The target was an integrase DNA-binding domain-containing protein from Alphaproteobacteria, possibly just one domain of it: MALTDFAIENAMPKAKAYELGDGGGLYLQVNPSETKLWRMKYRWEGREKKLAIGPYPLVSLADARTKAAWIGMAGVIDCWLWGSAA

The starting design was a 65-residue minibinder: PLSREEVKEEFKKMFEEFSKNEPPFFRGMFAYNRVLDEGKRLFPEYSEYDLELIVDDAMAEWMKQ

Folding the sequences together gives this model.
């Protein structure tokens, strides 16, 4: 089920980190310190990988979805996002 | 050993250094795993779980600067 700003803003920190899914591999991690960090799960060569995108609300819900769409376009992740040549 | 807050400040320095050549659209995203891996090497007294939480906080603070 897709997230809303209301759901995100009302997500309270718990003793352990937990995740709120938006769909398509995009999710928001809510840490005990109140940090809310966008992350993206994706698969590459049969392996599941995850990527940290940035904190909510600096990275808005709309921005996170835009970045997730680019990450899902596999060539961008595999060629340039890892920071070093394979 | 450094405190959690001191470790976080070290991670913020690493984000600045490791992110120098990142495209603006992906700022911090390539650096994250490098920062976490370096933290595991430098601060073995912290669990991987705790280091991830500290890196997350450091990223959030660094990006707001």
């Amino acid at each position: 089920m897709a997230l809303t700003d209301f759901a995100i803003e009302n997500a309270m920190p718990k003793a352990k980190a937990y995740e709120l899914g938006d769909g398509g591999g995009l999710y928001l991690q809510v840490n005990p310190s109140e940090t809310k960090l966008w992350r993206m799960k994706y698969r590459w060569e049969g392996r599941e990988k995850k990527l940290a995108i940035g904190p909510y609300p600096l990275v808005s819900l709309a921005d996170a979805r835009t970045k997730a769409a680019w990450i899902g376009m596999a060539g961008v992740i595999d060629c340039w996002l890892w920071g070093s040549a394979a | 050993p450094l405190s959690r807050e001191e470790v976080k400040e070290e991670f913020k320095k690493m984000f600045e250094e490791f992110s120098k050549n990142e495209p603006p659209f992906f700022r911090g995203m390539f650096a994250y795993n490098r920062v976490l891996d370096e933290g595991k090497r430098l601060f073995p007294e912290y669990s991987e779980y705790d280091l991830e939480l500290i890196v997350d906080d450091a990223m959030a603070e660094w990006m707001k600067q």

The site lay across the target's strands and neighboring helices and loops. It offered polar N31, S33 and T35, basic R39 and K50, and nonpolar surface around L51, P55 and I71. The binder's third helix set D56 against target R39, and A60 and M63 against target P55, while a binder loop brought M29 to target L51 and I71. All structures and binding outcomes here were computed, and none was checked by experiment.

Each mutant was built on the best design so far, which I'll call the reference. Changes always refer to binder positions.

The first mutant changed M to I at position 29, F to S at position 30 and L to E at position 53. Predicted affinity fell. I29 kept target L51 and I53 but no longer reached I71, and E53 only grazed the target where leucine had rested on N31 and P32. Thinner packing may explain the loss.

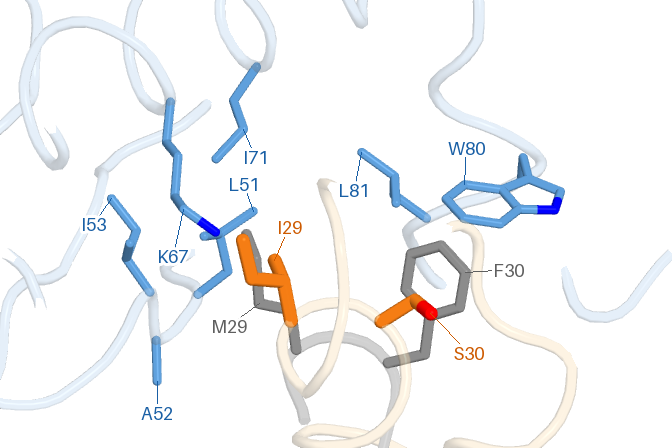
M to I at position 29 and F to S at position 30 near target L51 and I71, with old side chains gray, new ones orange and target residues blue. These views use one predicted model apiece and draw its polar contacts as dashes; a bond that most other predictions lack is treated as absent in the text.

Changing F to L at position 26, M to W at position 29 and M to Y at position 59 was predicted to be deleterious. L26 found target W80, and Y59 hydrogen-bonded to the backbone of target I53. However, W29 lost target I53 and binder F25 stopped packing against target K67, which may have outweighed those gains.

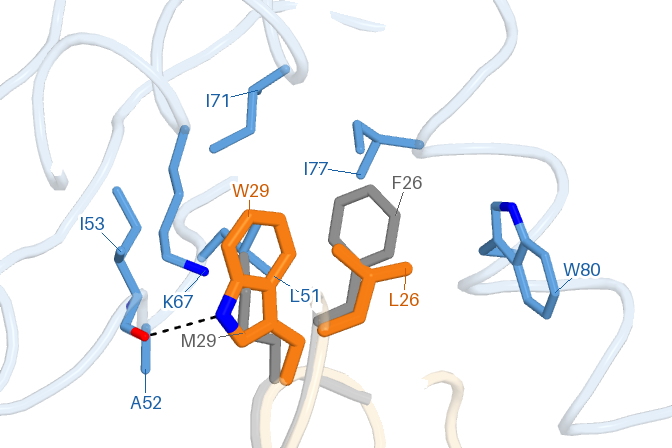
M to W at position 29 and F to L at position 26, near target L51, I71 and W80.

Next came A to I at position 31, Y to W at position 32 and K to Q at position 64, and predicted affinity rose. In the second helix, W32 traded tyrosine's hydrogen bond to target R39 for packing across R39, K50 and A52; a broad ring plausibly suits those long basic side chains. Q64 met target P55, while I31 made no lasting contact. Elsewhere, binder F30 reached target L51, binder N33 bonded to the backbone of target K50, and binder E52 paired with target R39, although two other hydrogen bonds disappeared. This became the reference.

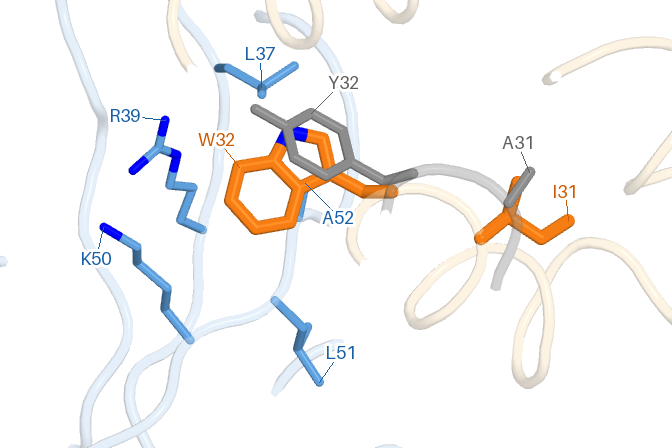
Y to W at position 32 and A to I at position 31, near target R39, K50 and A52.

N to A at position 21 with V to A at position 55 was predicted to be beneficial. Neither the loop position nor the third-helix position engaged the target, before or after. Yet binder F30 gained target Y42 and binder W32 gained target L51, suggesting an indirect effect on fit. Both changes entered the reference.

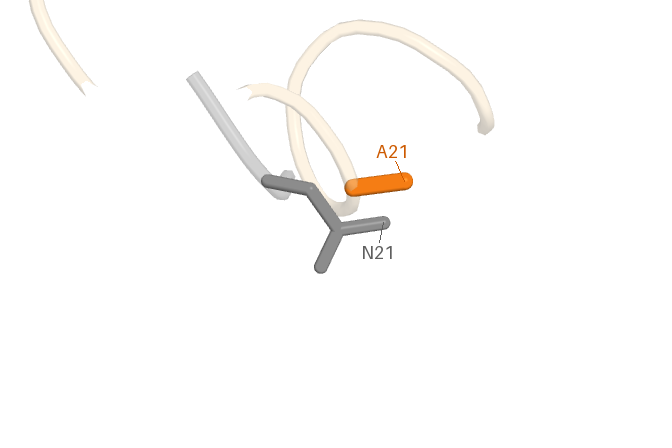
N to A at position 21, with no target residue close enough to draw.

With F to Y at position 25, D to E at position 56, A to V at position 60 and W to F at position 62, predicted affinity fell sharply. The binder could not be placed reliably, so only the old contacts offer clues. D56 had bonded to target N31 and paired with target R39, and glutamate's extra length may have upset that geometry.

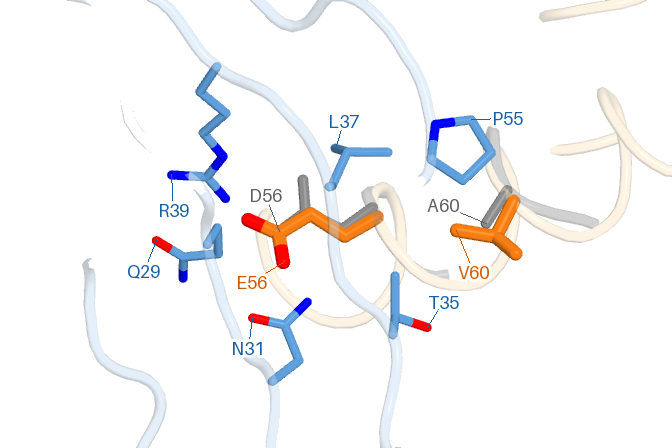
D to E at position 56 and A to V at position 60, overlaid on the reference pose near target N31, R39 and P55.

A mutant carrying E to W at position 52, L to I at position 53 and M to Q at position 63 was predicted to be severely damaging. Its placement was uncertain. Tryptophan could not replace E52's salt bridges to target R39 and K50, and polar glutamine may have suited target P55 and L58 less than methionine had.

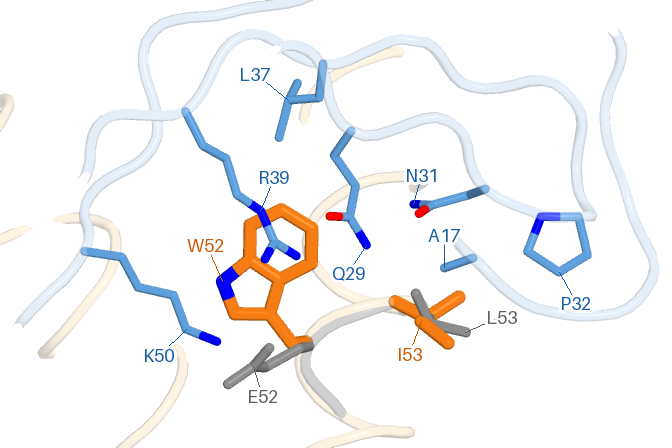
E to W at position 52 and L to I at position 53, overlaid on the reference pose near target N31, R39 and K50.

Then came F to I at position 25, W to N at position 32, Y to D at position 49 and M to K at position 63. Predicted affinity fell steeply, and no dependable complex emerged. Possible causes included losing W32's broad packing, losing Y49's bond to the backbone of target A17, and putting a charge beside target L58.

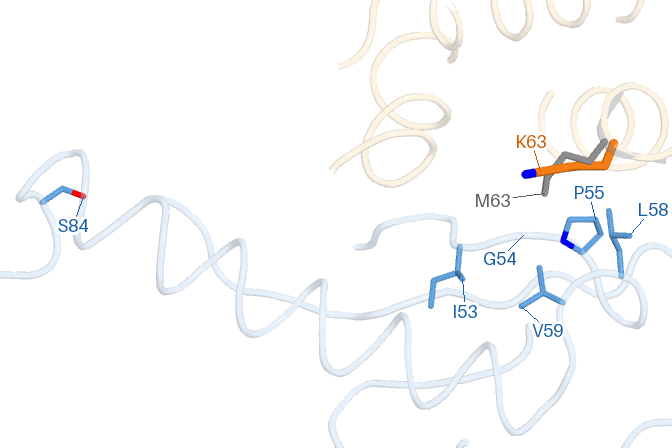
M to K at position 63, near target G54, P55 and L58.

Together, F to R at position 30, N to A at position 33, E to R at position 52 and Q to L at position 64 were predicted to be highly deleterious. The pose was unresolved, but R52 would probably repel target R39 and K50, and R30 would bring charge where phenylalanine had covered target Y42 and L51.

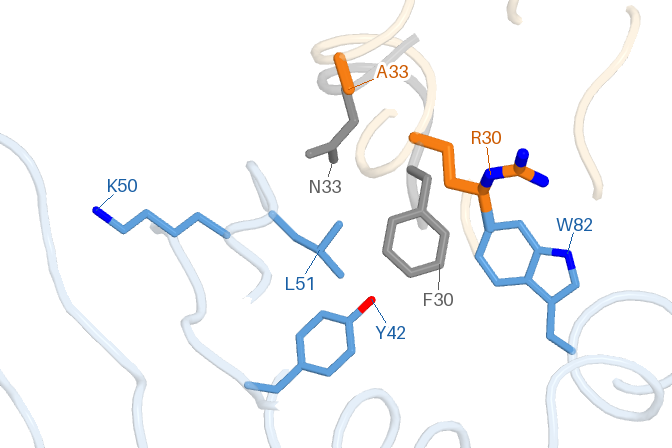
F to R at position 30 and N to A at position 33, near target Y42, K50 and L51.

F to S at position 26, R to P at position 27 and Q to N at position 65 were predicted to be neutral as a set. These loop positions had held no steady contacts, and afterward S26 merely brushed target D78. The reference stayed as it was.

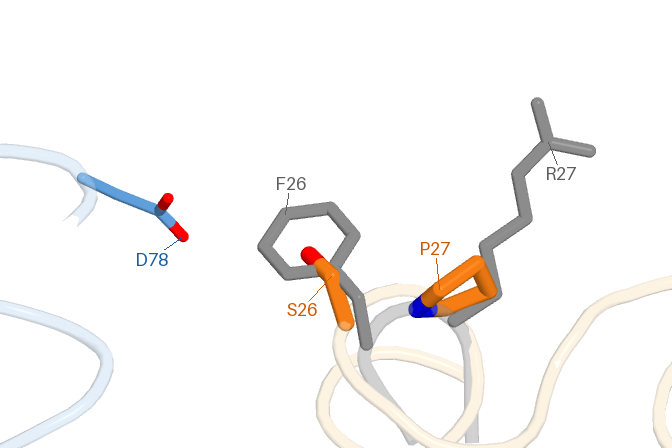
F to S at position 26 and R to P at position 27, near target D78.

After M to L at position 29, E to M at position 52 and D to S at position 56, predicted affinity fell a long way. No trustworthy pose remained. M29 had touched target I71 and W80, but the likelier problem was removing both acids that paired with target R39.

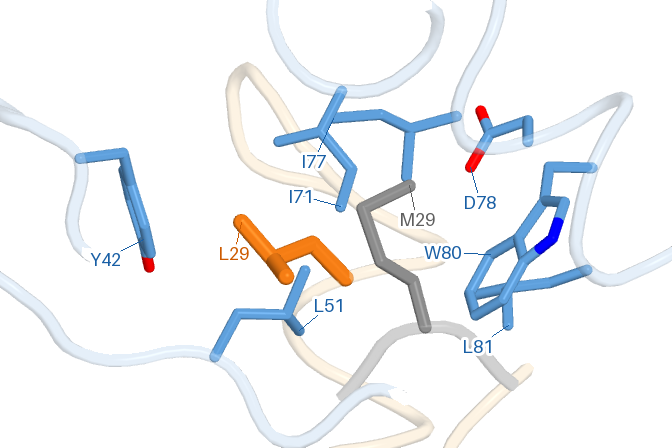
M to L at position 29, near target L51, I71 and W80.

Another mutant combined N to T at position 33, L to A at position 53, D to E at position 57 and Q to R at position 64. It was predicted to be very damaging, and its contacts could not be established. Reshaping short polar side chains may have broken N33's bond to the target K50 backbone and D57's bonds to target S33 and T35.

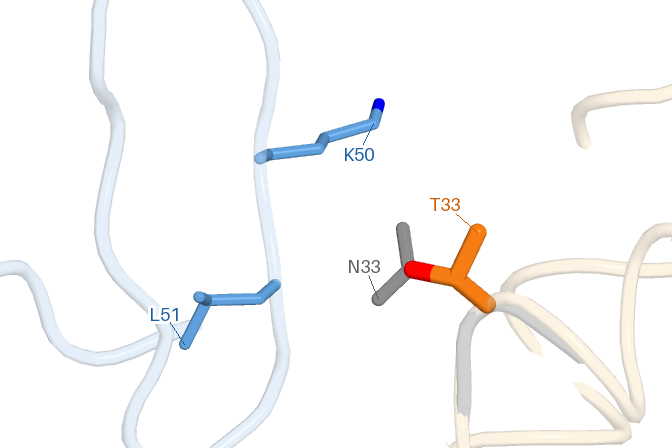
N to T at position 33, overlaid on the reference pose near target K50 and L51.

Pairing L to Y at position 53 with A to Q at position 60 made predicted affinity fall heavily. The original residues had rested on target N31 and P55, respectively. Larger ones might have crowded the third helix away, though there was no reliable pose to confirm it.

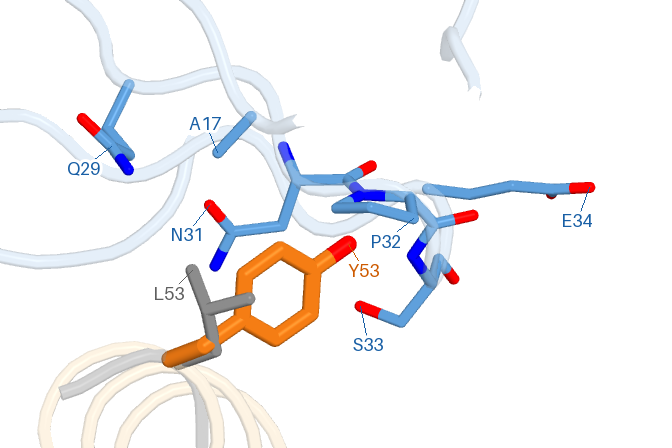
L to Y at position 53, overlaid on the reference pose near target N31 and P32.

F to S at position 26 and R to P at position 27 returned, now with R to Q at position 34 and Q to I at position 64. The combination was predicted to be advantageous and became the reference. Of the four, only position 64 touched the target, at P55 both before and after. Isoleucine may suit that nonpolar ring better, but the contacts alone did not explain the gain or single out one change.

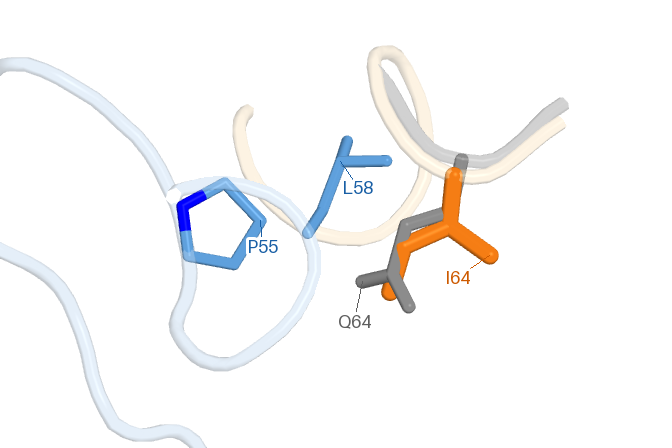
Q to I at position 64, near target P55 and L58.

With M to I at position 29 and A to V at position 60, predicted affinity fell. I29 still met target L51 and I71, and V60 still met target P55, but binder F30 lost target W82. The branched side chains may have shifted the fit.

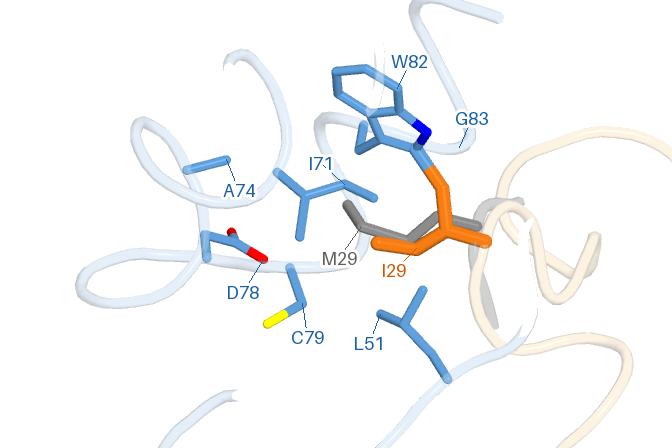
M to I at position 29, near target L51, I71 and W82.

Changing D to Y at position 56, D to N at position 57 and I to L at position 64 was predicted to be strongly deleterious. The binder found no convincing placement. Both aspartates had held hydrogen bonds, and tyrosine would add bulk beside target N31 while removing a salt bridge to target R39.

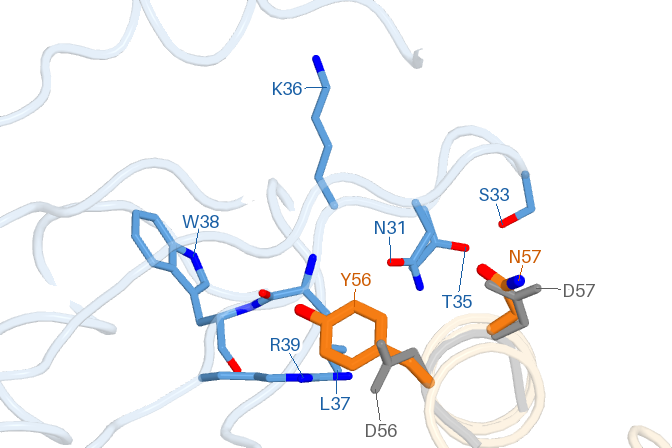
D to Y at position 56 and D to N at position 57, overlaid on the reference pose near target N31, T35 and R39.

For M to Y at position 29, F to W at position 30, E to W at position 52 and M to S at position 59, the fall in predicted affinity was large. With the pose in doubt, I can only suggest that bigger rings crowded target L51, compounding the loss of E52's charge and of M59's packing against target A52.

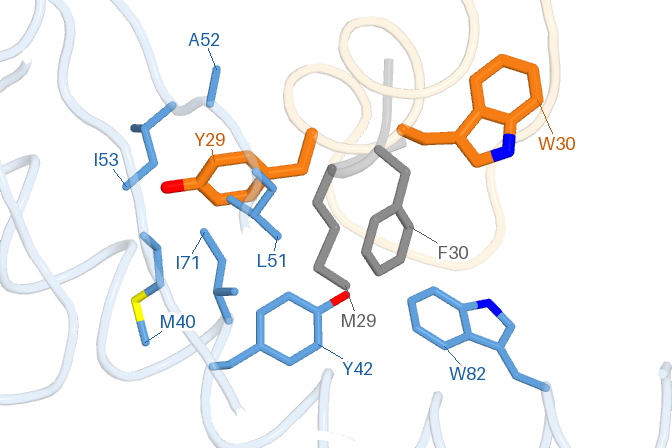
M to Y at position 29 and F to W at position 30, overlaid on the reference pose near target Y42, L51 and I71.

The next mutant carried F to V at position 30, D to S at position 57, A to S at position 60 and I to V at position 64. Predicted affinity fell markedly, leaving no credible pose. Shorter side chains may have missed their partners: target Y42, L51 and W82 for V30, and target S33 and T35 for S57.

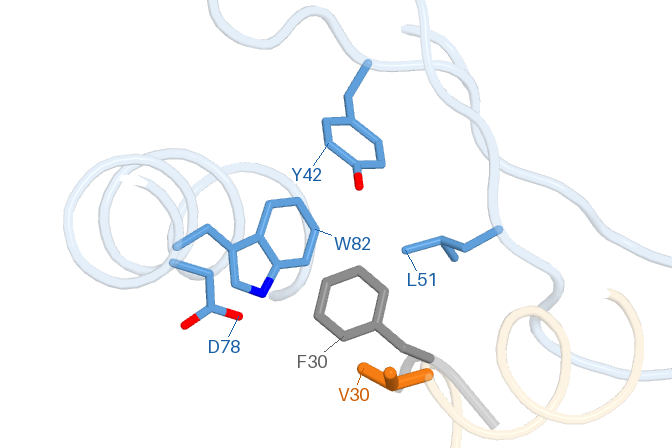
F to V at position 30, overlaid on the reference pose near target Y42, L51 and W82.

F to L at position 30, E to Q at position 52, L to V at position 53 and A to G at position 60 were jointly predicted to be severely damaging. No firm complex was modelled. The mutant gave up an aromatic ring and the charge facing target R39 and K50, and glycine may have loosened the third helix.

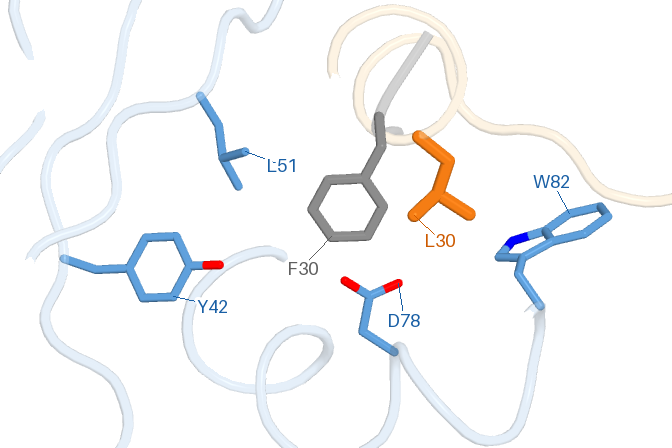
F to L at position 30, near target Y42, L51 and W82.

With N to F at position 33 and E to D at position 52, predicted affinity fell sharply. Placement was again unreliable. Phenylalanine's side chain could not hydrogen-bond to the target K50 backbone, and aspartate may have been too short to bridge target R39 and K50.

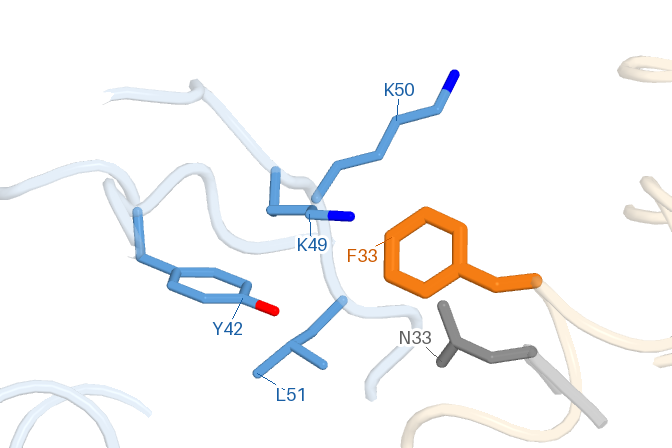
N to F at position 33, near target Y42, K50 and L51.

The best design was therefore the thirteenth mutant, which also carried the changes of the third and fourth, with predicted affinity far above the start: PLSREEVKEEFKKMFEEFSKAEPPFSPGMFIWNQVLDEGKRLFPEYSEYDLELIADDAMAEWMIQ

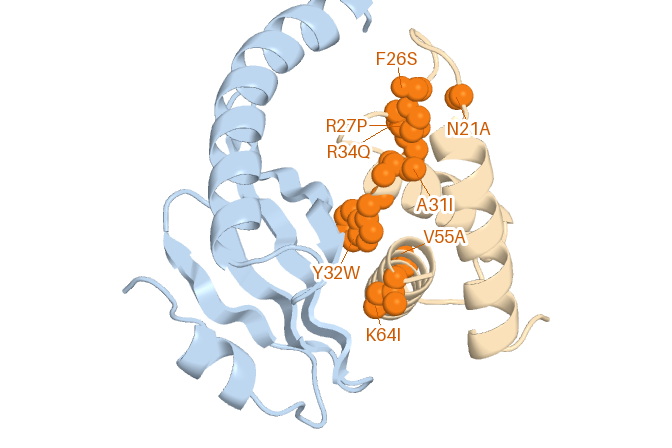
The final complex, with the target pale blue, the binder pale orange and side chains that differ from the start as orange spheres.

So what did this target want? The predictions favored binder M29 and F30 on the nonpolar patch around target L51, a tryptophan at position 32 across target R39 and K50, and an asparagine at position 33 for the target backbone. Along the third helix, they favored acidic E52 and D56 facing the target's basic residues, hydrogen bonds from Y49 and D57, and packing from L53 and M59. Around target P55, they favored a small binder A60 with nonpolar M63 and I64.

They disfavored mutants that removed or resized those acids, replaced binder M29, F30 or L53, or enlarged position 60. Every mutant carried several changes, so each of these preferences remains an inference from combinations.